User: How can a nanobody grip a patch of strands and loops where greasy side chains lie among charged ones? That is the problem posed by this gamma-glutamylcyclotransferase family protein from Alphaproteobacteria.

Target: MTHRVFVYGTLKSGFPNHHLLKGCECFGGAASVPTYKMIENGFPVILPDPQGKPLAGEIYTVDDETLARLDRLEREGSSYDRKLIDVTLQLASGERLPTKAFIYVGREERFGRAFARGPFYETVNERGELDWKAGA

Starting nanobody: DVQLVESGGGLVQAGGSLGLSCAASGTTISNNYVGWYRQAPGKQREMVATSFDGIPPKYADSAKGRFTISRDNAKNTVYLQMNSLKPEDTAVYYCNYIRFNPGKPGTQYWGQGTQVTVSS

Model: It has to cover nonpolar surface while leaving polar groups with partners or water. All structures and binding effects here are computed predictions, with no laboratory measurement behind them. Numbering runs sequentially along each chain, without an antibody scheme. Each design is compared with the baseline, the best so far. At first that is the starting nanobody, which has no reliable predicted placement on the target.

User: What does N101R+P102W do in the binder's CDR3?

Model: The pair is predicted to be harmful. It adds a positive charge and a bulky ring, but the binding position is uncertain before and after, so contacts cannot explain the result.

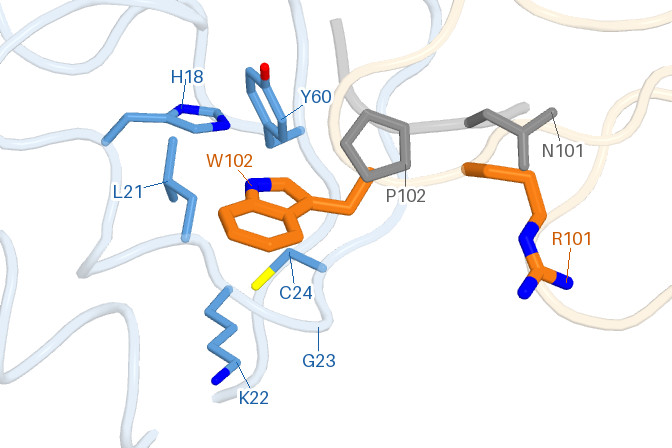
N101R+P102W near target His18, Leu21 and Tyr60, with the old binder laid onto the new pose; in close-ups, old side chains are gray, new ones orange and target residues blue. In every panel, a dashed line is a polar contact in that particular model; some don't hold up in repeat predictions, and the text doesn't count them.

User: And F100V, in the same loop?

Model: This is predicted to be harmful. A small branched side chain replaces an aromatic ring, and the nanobody still has no dependable placement.

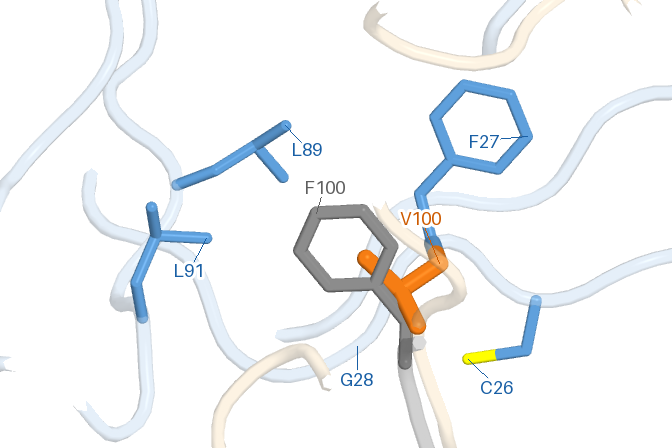
F100V with target Phe27, Gly28, Leu89 and Leu91.

User: What about Y33H in CDR1?

Model: The prediction is that it is harmful. Histidine offers a smaller, more polar ring, but the complex remains too uncertain to interpret.

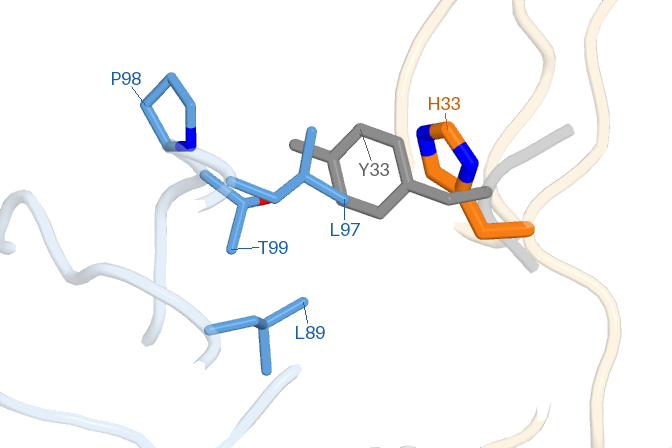
Y33H with target Leu89, Leu97, Pro98 and Thr99.

User: How does S30T+Y33R fare?

Model: Together these CDR1 mutations are predicted to be harmful. They add a methyl group and trade a ring for a charge, with no trustworthy contacts to show which matters.

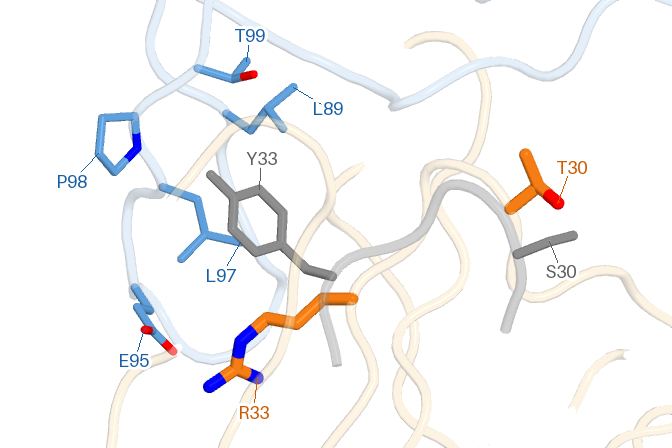
S30T+Y33R with target Glu95, Leu97 and Pro98.

User: What happens with F100L?

Model: Leucine is predicted to be harmful. It keeps the position greasy without a ring, and the placement stays unresolved. The starting sequence remains the baseline.

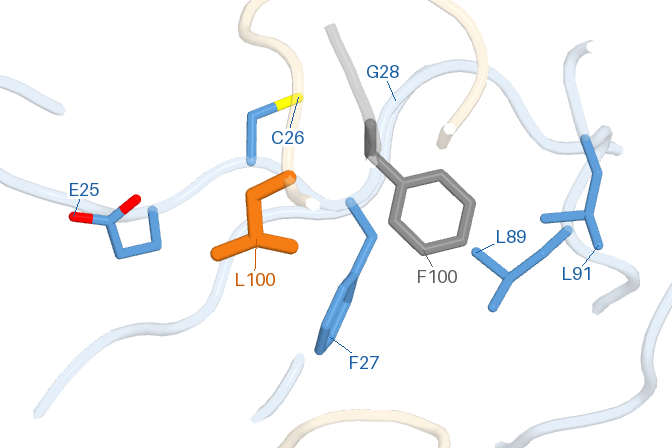
F100L with target Phe27, Gly28, Leu89 and Leu91.

User: What about N31R+N101E, spanning CDR1 and CDR3?

Model: This pair is predicted to be helpful and becomes the baseline. A credible binding position emerges. Binder Arg31 rests against target Glu25 and hydrogen-bonds to it through its own backbone, while binder Glu101 only grazes target Cys26, Gly28 and Gly29. A positive side chain plausibly suits the acidic neighbour, but neither mutation can be credited alone.

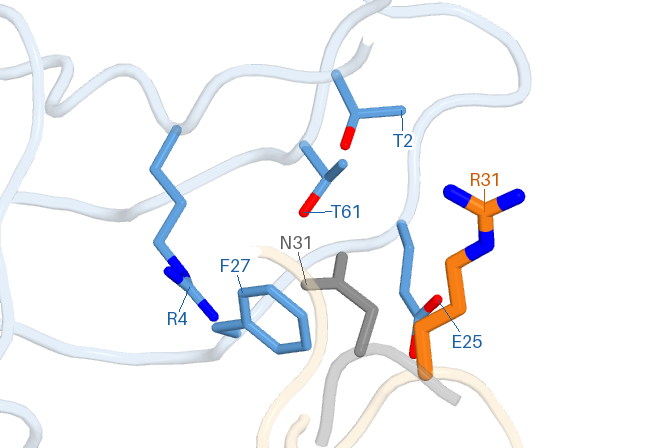
N31R with target Arg4, Glu25 and Phe27.

User: On that baseline, what does F100I do?

Model: It is predicted to be very harmful. Binder Phe100 lies against target Phe27, Gly28, Leu89 and Leu91, and with isoleucine the whole placement becomes unreliable. A broad, flat ring probably covers this nonpolar patch in a way that a branched chain cannot, which would also fit the earlier valine and leucine results.

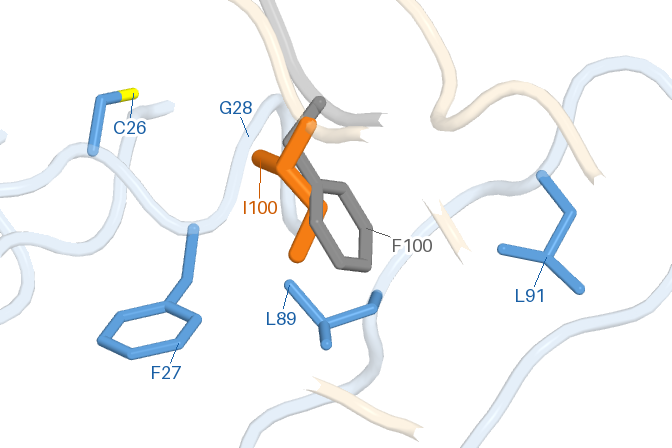
F100I with target Phe27, Gly28, Leu89 and Leu91.

User: And I55D, in CDR2?

Model: Aspartate is predicted to be very helpful, and this design is the new baseline. Binder Ile55 only brushes target Arg4 and Thr99, whereas Asp55 forms a salt bridge with the arginine and a hydrogen bond with the threonine. The gain likely comes from giving these polar groups a partner that a hydrocarbon cannot provide.

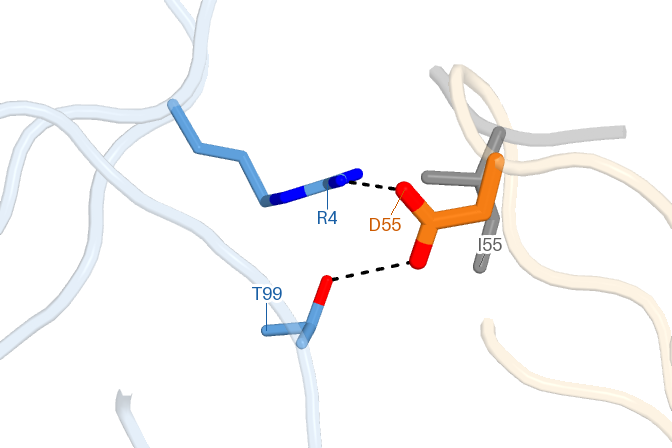
I55D with target Arg4 and Thr99.

User: How does G103P in CDR3 turn out?

Model: It is predicted to be severely harmful. The backbone of binder Gly103 hydrogen-bonds to the backbone of target Gly28 and to target Glu58, and with proline no convincing placement remains. Proline lacks an amide hydrogen and restricts backbone angles, either of which could disrupt this pairing.

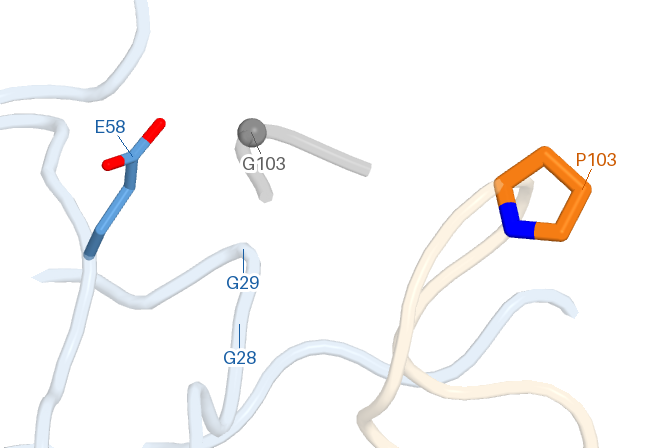
G103P with target Gly28, Gly29 and Glu58, the variant laid onto the earlier design's pose.

User: What about N32D+F100L?

Model: The combination is predicted to be strongly harmful. Binder Asn32 lightly touches target Glu25 and Phe27, and Asp32 puts a negative charge close to that glutamate. Binder Leu100 keeps target Phe27 but loses Gly28, Leu89 and Leu91, and binder Pro102 leaves target Ser13. New contacts from binder Ile98 to target Leu97 and binder Gln108 to target Glu95 do not compensate. Repulsion and lost packing may both contribute.

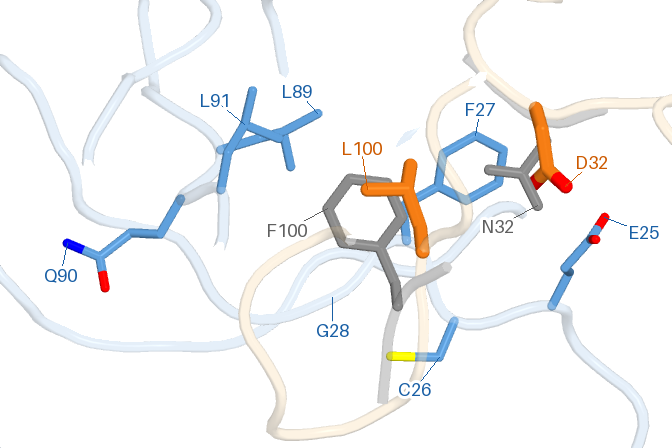
N32D+F100L with target Glu25, Phe27, Leu89 and Leu91.

User: What is the effect of Y33L+K104N?

Model: The predicted effect is harmful. Binder Leu33 sits against target Leu97 as the tyrosine does, and binder Asn104 retains the lysine's backbone hydrogen bond with target Gly29. Binder Tyr37, in the framework, even gains a hydrogen bond to target Glu95. These contacts do not account for the decline.

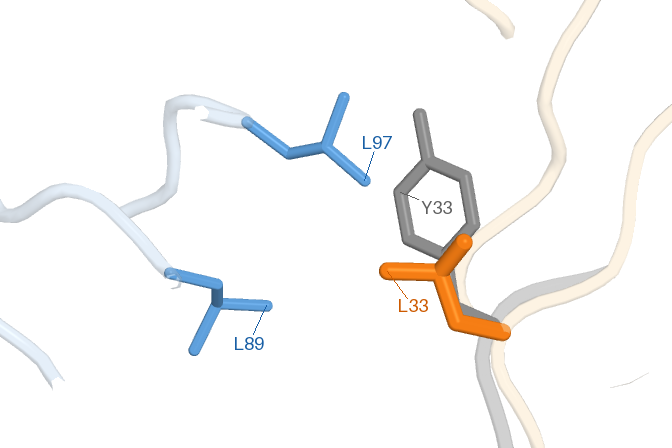
Y33L with target Leu89 and Leu97.

User: And P102I?

Model: Isoleucine here is predicted to be harmful. Binder Pro102 nestles against target Ser13 and Cys26, but Ile102 keeps only the cysteine, and neighbouring Gly103 loses its hydrogen bond to target Glu58. Proline's ring may hold CDR3 in a shape that serves both positions.

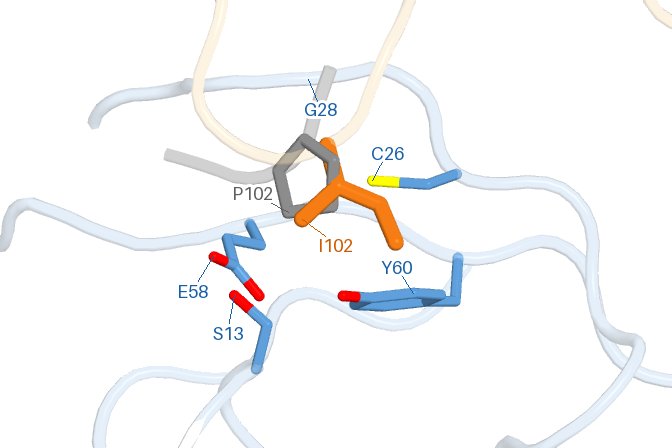
P102I with target Ser13, Cys26 and Glu58.

User: What does K104S do alone?

Model: It is predicted to be highly harmful. The backbone hydrogen bond with target Gly29 survives, though binder Pro102 loses touch with target Ser13. That hardly explains so large an effect. Lysine may support the loop's shape or supply useful charge, but this is conjecture.

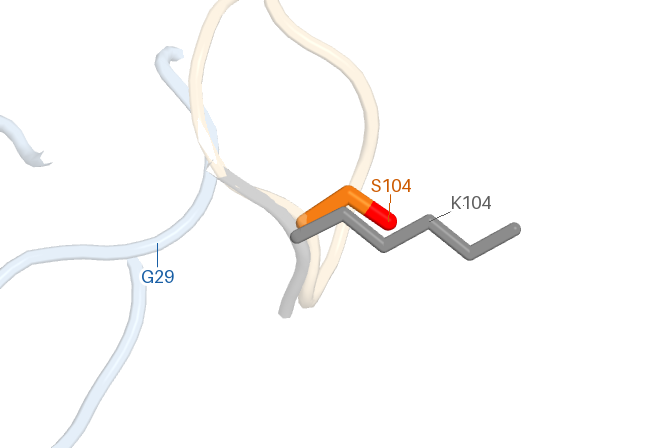
K104S with target Gly29.

User: How about D53R+I98Y, in CDR2 and CDR3?

Model: This design is predicted to be harmful. Binder position 53 keeps its backbone hydrogen bond to target Arg4, and binder Tyr98 adds target Leu97 to the isoleucine's contact with Leu91. Binder Tyr33 gains a hydrogen bond to the backbone of target Pro98, binder Lys58 meets that proline, and binder Tyr37 bonds to target Glu95. However, binder Phe52 loses target Leu89. That loss, or placing arginine near arginine, may outweigh the additions.

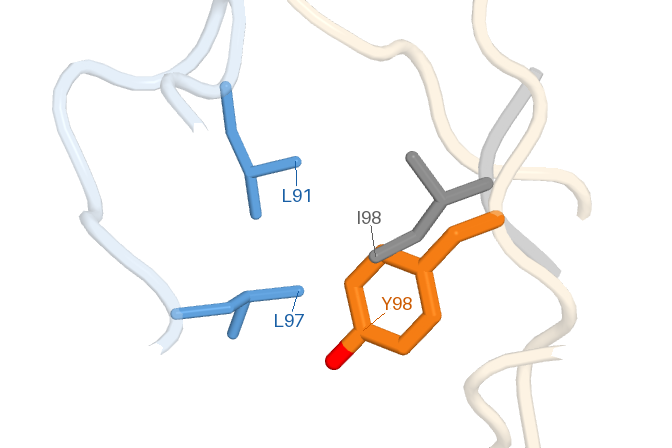
I98Y with target Leu91 and Leu97.

User: What comes of K104P+G106A?

Model: These CDR3 mutations are predicted to be very harmful. In the baseline, binder Lys104 pairs backbone to backbone with target Gly29, as binder Gly106 does with target Gln90 and Ala92. The variant cannot be placed reliably. Both substitutions restrict the backbone, so either might upset that pairing.

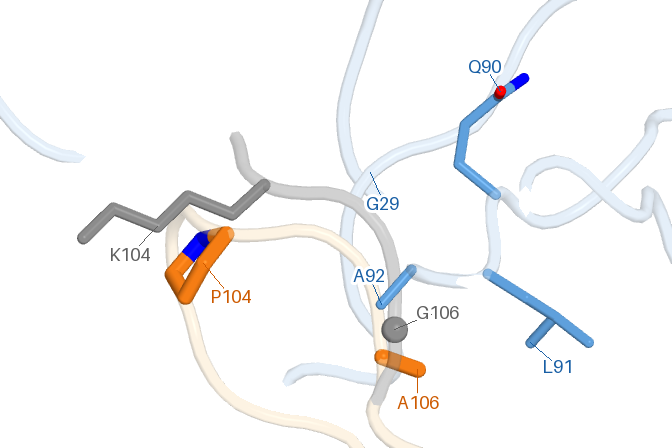
K104P+G106A with target Gly29, Gln90, Leu91 and Ala92.

User: And Y33R+G106N?

Model: The pair is predicted to be greatly harmful. Binder Tyr33's contact with target Leu97 and binder Gly106's backbone bonds give way to an uncertain complex. Arginine may suit the greasy leucine poorly, and position 106 may lack room for a side chain. Neither explanation is tested separately.

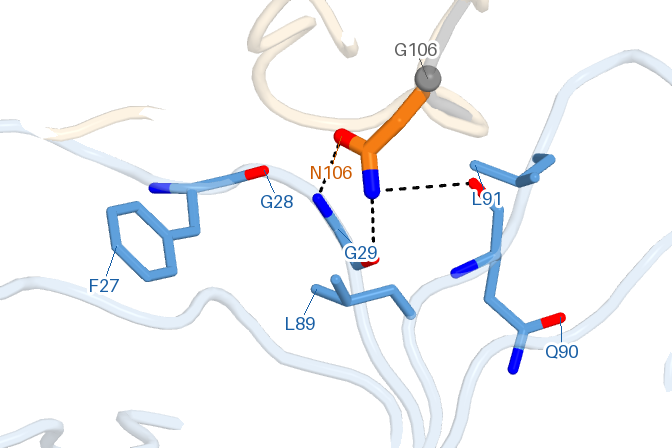
G106N with target Gly28, Gly29, Gln90 and Leu91.

User: What about I98V+F100W in CDR3?

Model: The two together are predicted to be helpful, and they join the baseline. Binder Val98 still touches target Leu91, and binder Trp100 covers target Phe27, Gly28, Leu89 and Leu91, just as phenylalanine does. The larger ring may fill the patch better while the smaller valine makes room, though their contributions cannot be separated. Binder Tyr37 gains the hydrogen bond to target Glu95, but that also appears in designs predicted to be harmful, so it guarantees nothing.

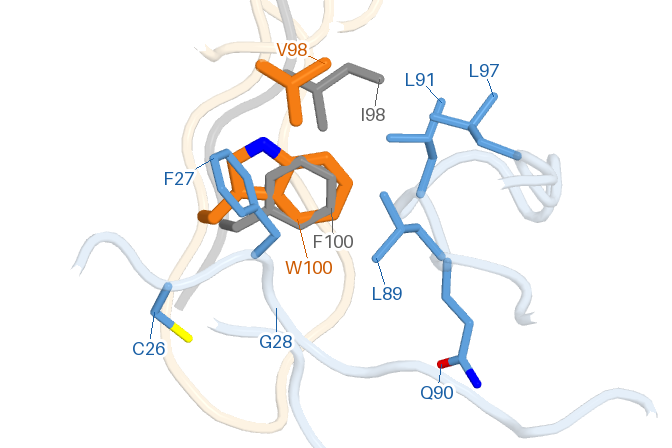
I98V+F100W with target Phe27, Leu89, Leu91 and Leu97.

User: How does Y33V fare?

Model: Valine is predicted to be helpful and is carried forward. It preserves the tyrosine's contact with target Leu97, and binder Thr50 in CDR2 now reaches that leucine too. A compact nonpolar side chain may let the surfaces settle closer. The earlier leucine at this position comes paired with K104N on another baseline, so it is not a clean comparison.

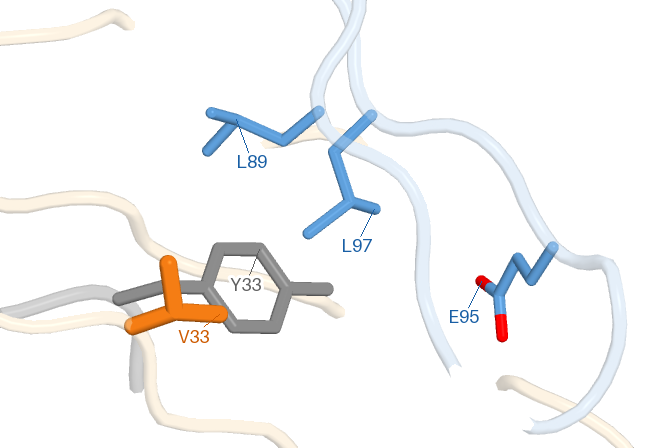
Y33V with target Leu89, Glu95 and Leu97.

User: Which design is best overall?

Model: The one carrying N31R+Y33V+I55D+I98V+F100W+N101E. Its predicted binding is far better than that of the starting nanobody, and its interface is modelled with confidence.

Final nanobody: DVQLVESGGGLVQAGGSLGLSCAASGTTISRNVVGWYRQAPGKQREMVATSFDGDPPKYADSAKGRFTISRDNAKNTVYLQMNSLKPEDTAVYYCNYVRWEPGKPGTQYWGQGTQVTVSS

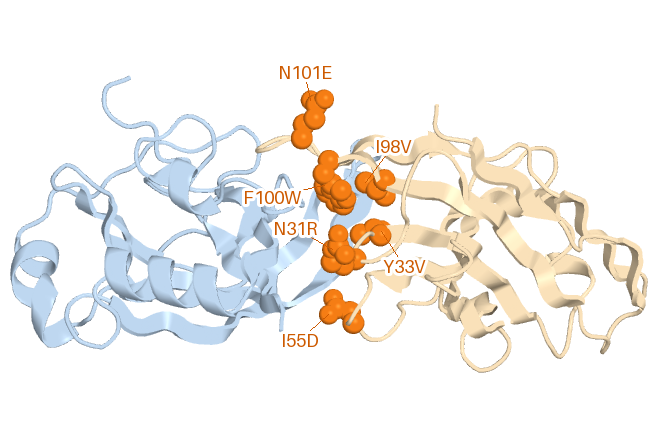
The whole final complex, with the target pale blue, the binder pale orange and side chains that differ from the start as orange spheres.

User: So what does this target want from a binder?

Model: The predictions favor a nonpolar core with well-matched charges around it. At the centre, they favor a large aromatic at binder position 100, over target Phe27, Gly28, Leu89 and Leu91. Binder Phe52 also covers target Phe27 and Leu89, while compact Val33 and Val98 meet target Leu97 and Leu91, respectively.

At the rim, they favor an acid at binder position 55 for target Arg4 and Thr99, the largest predicted gain from any one mutation. Binder Arg31 forms a salt bridge with target Glu25 in the final model, although its benefit is seen only together with Glu101.

In CDR3, they favor keeping Pro102, Gly103, Lys104 and Gly106. The proline rests on target Ser13 and Cys26, and the others pair their backbones with target Gly28, Gly29, Gln90 and Ala92.

The predictions disfavor aliphatic side chains at binder position 100, proline at 103 and replacement of Pro102 or Lys104. Less certainly, since the evidence comes from paired mutations, they also disfavor a side chain at 106, arginine at 33, an acid beside target Glu25 and a positive charge beside target Arg4.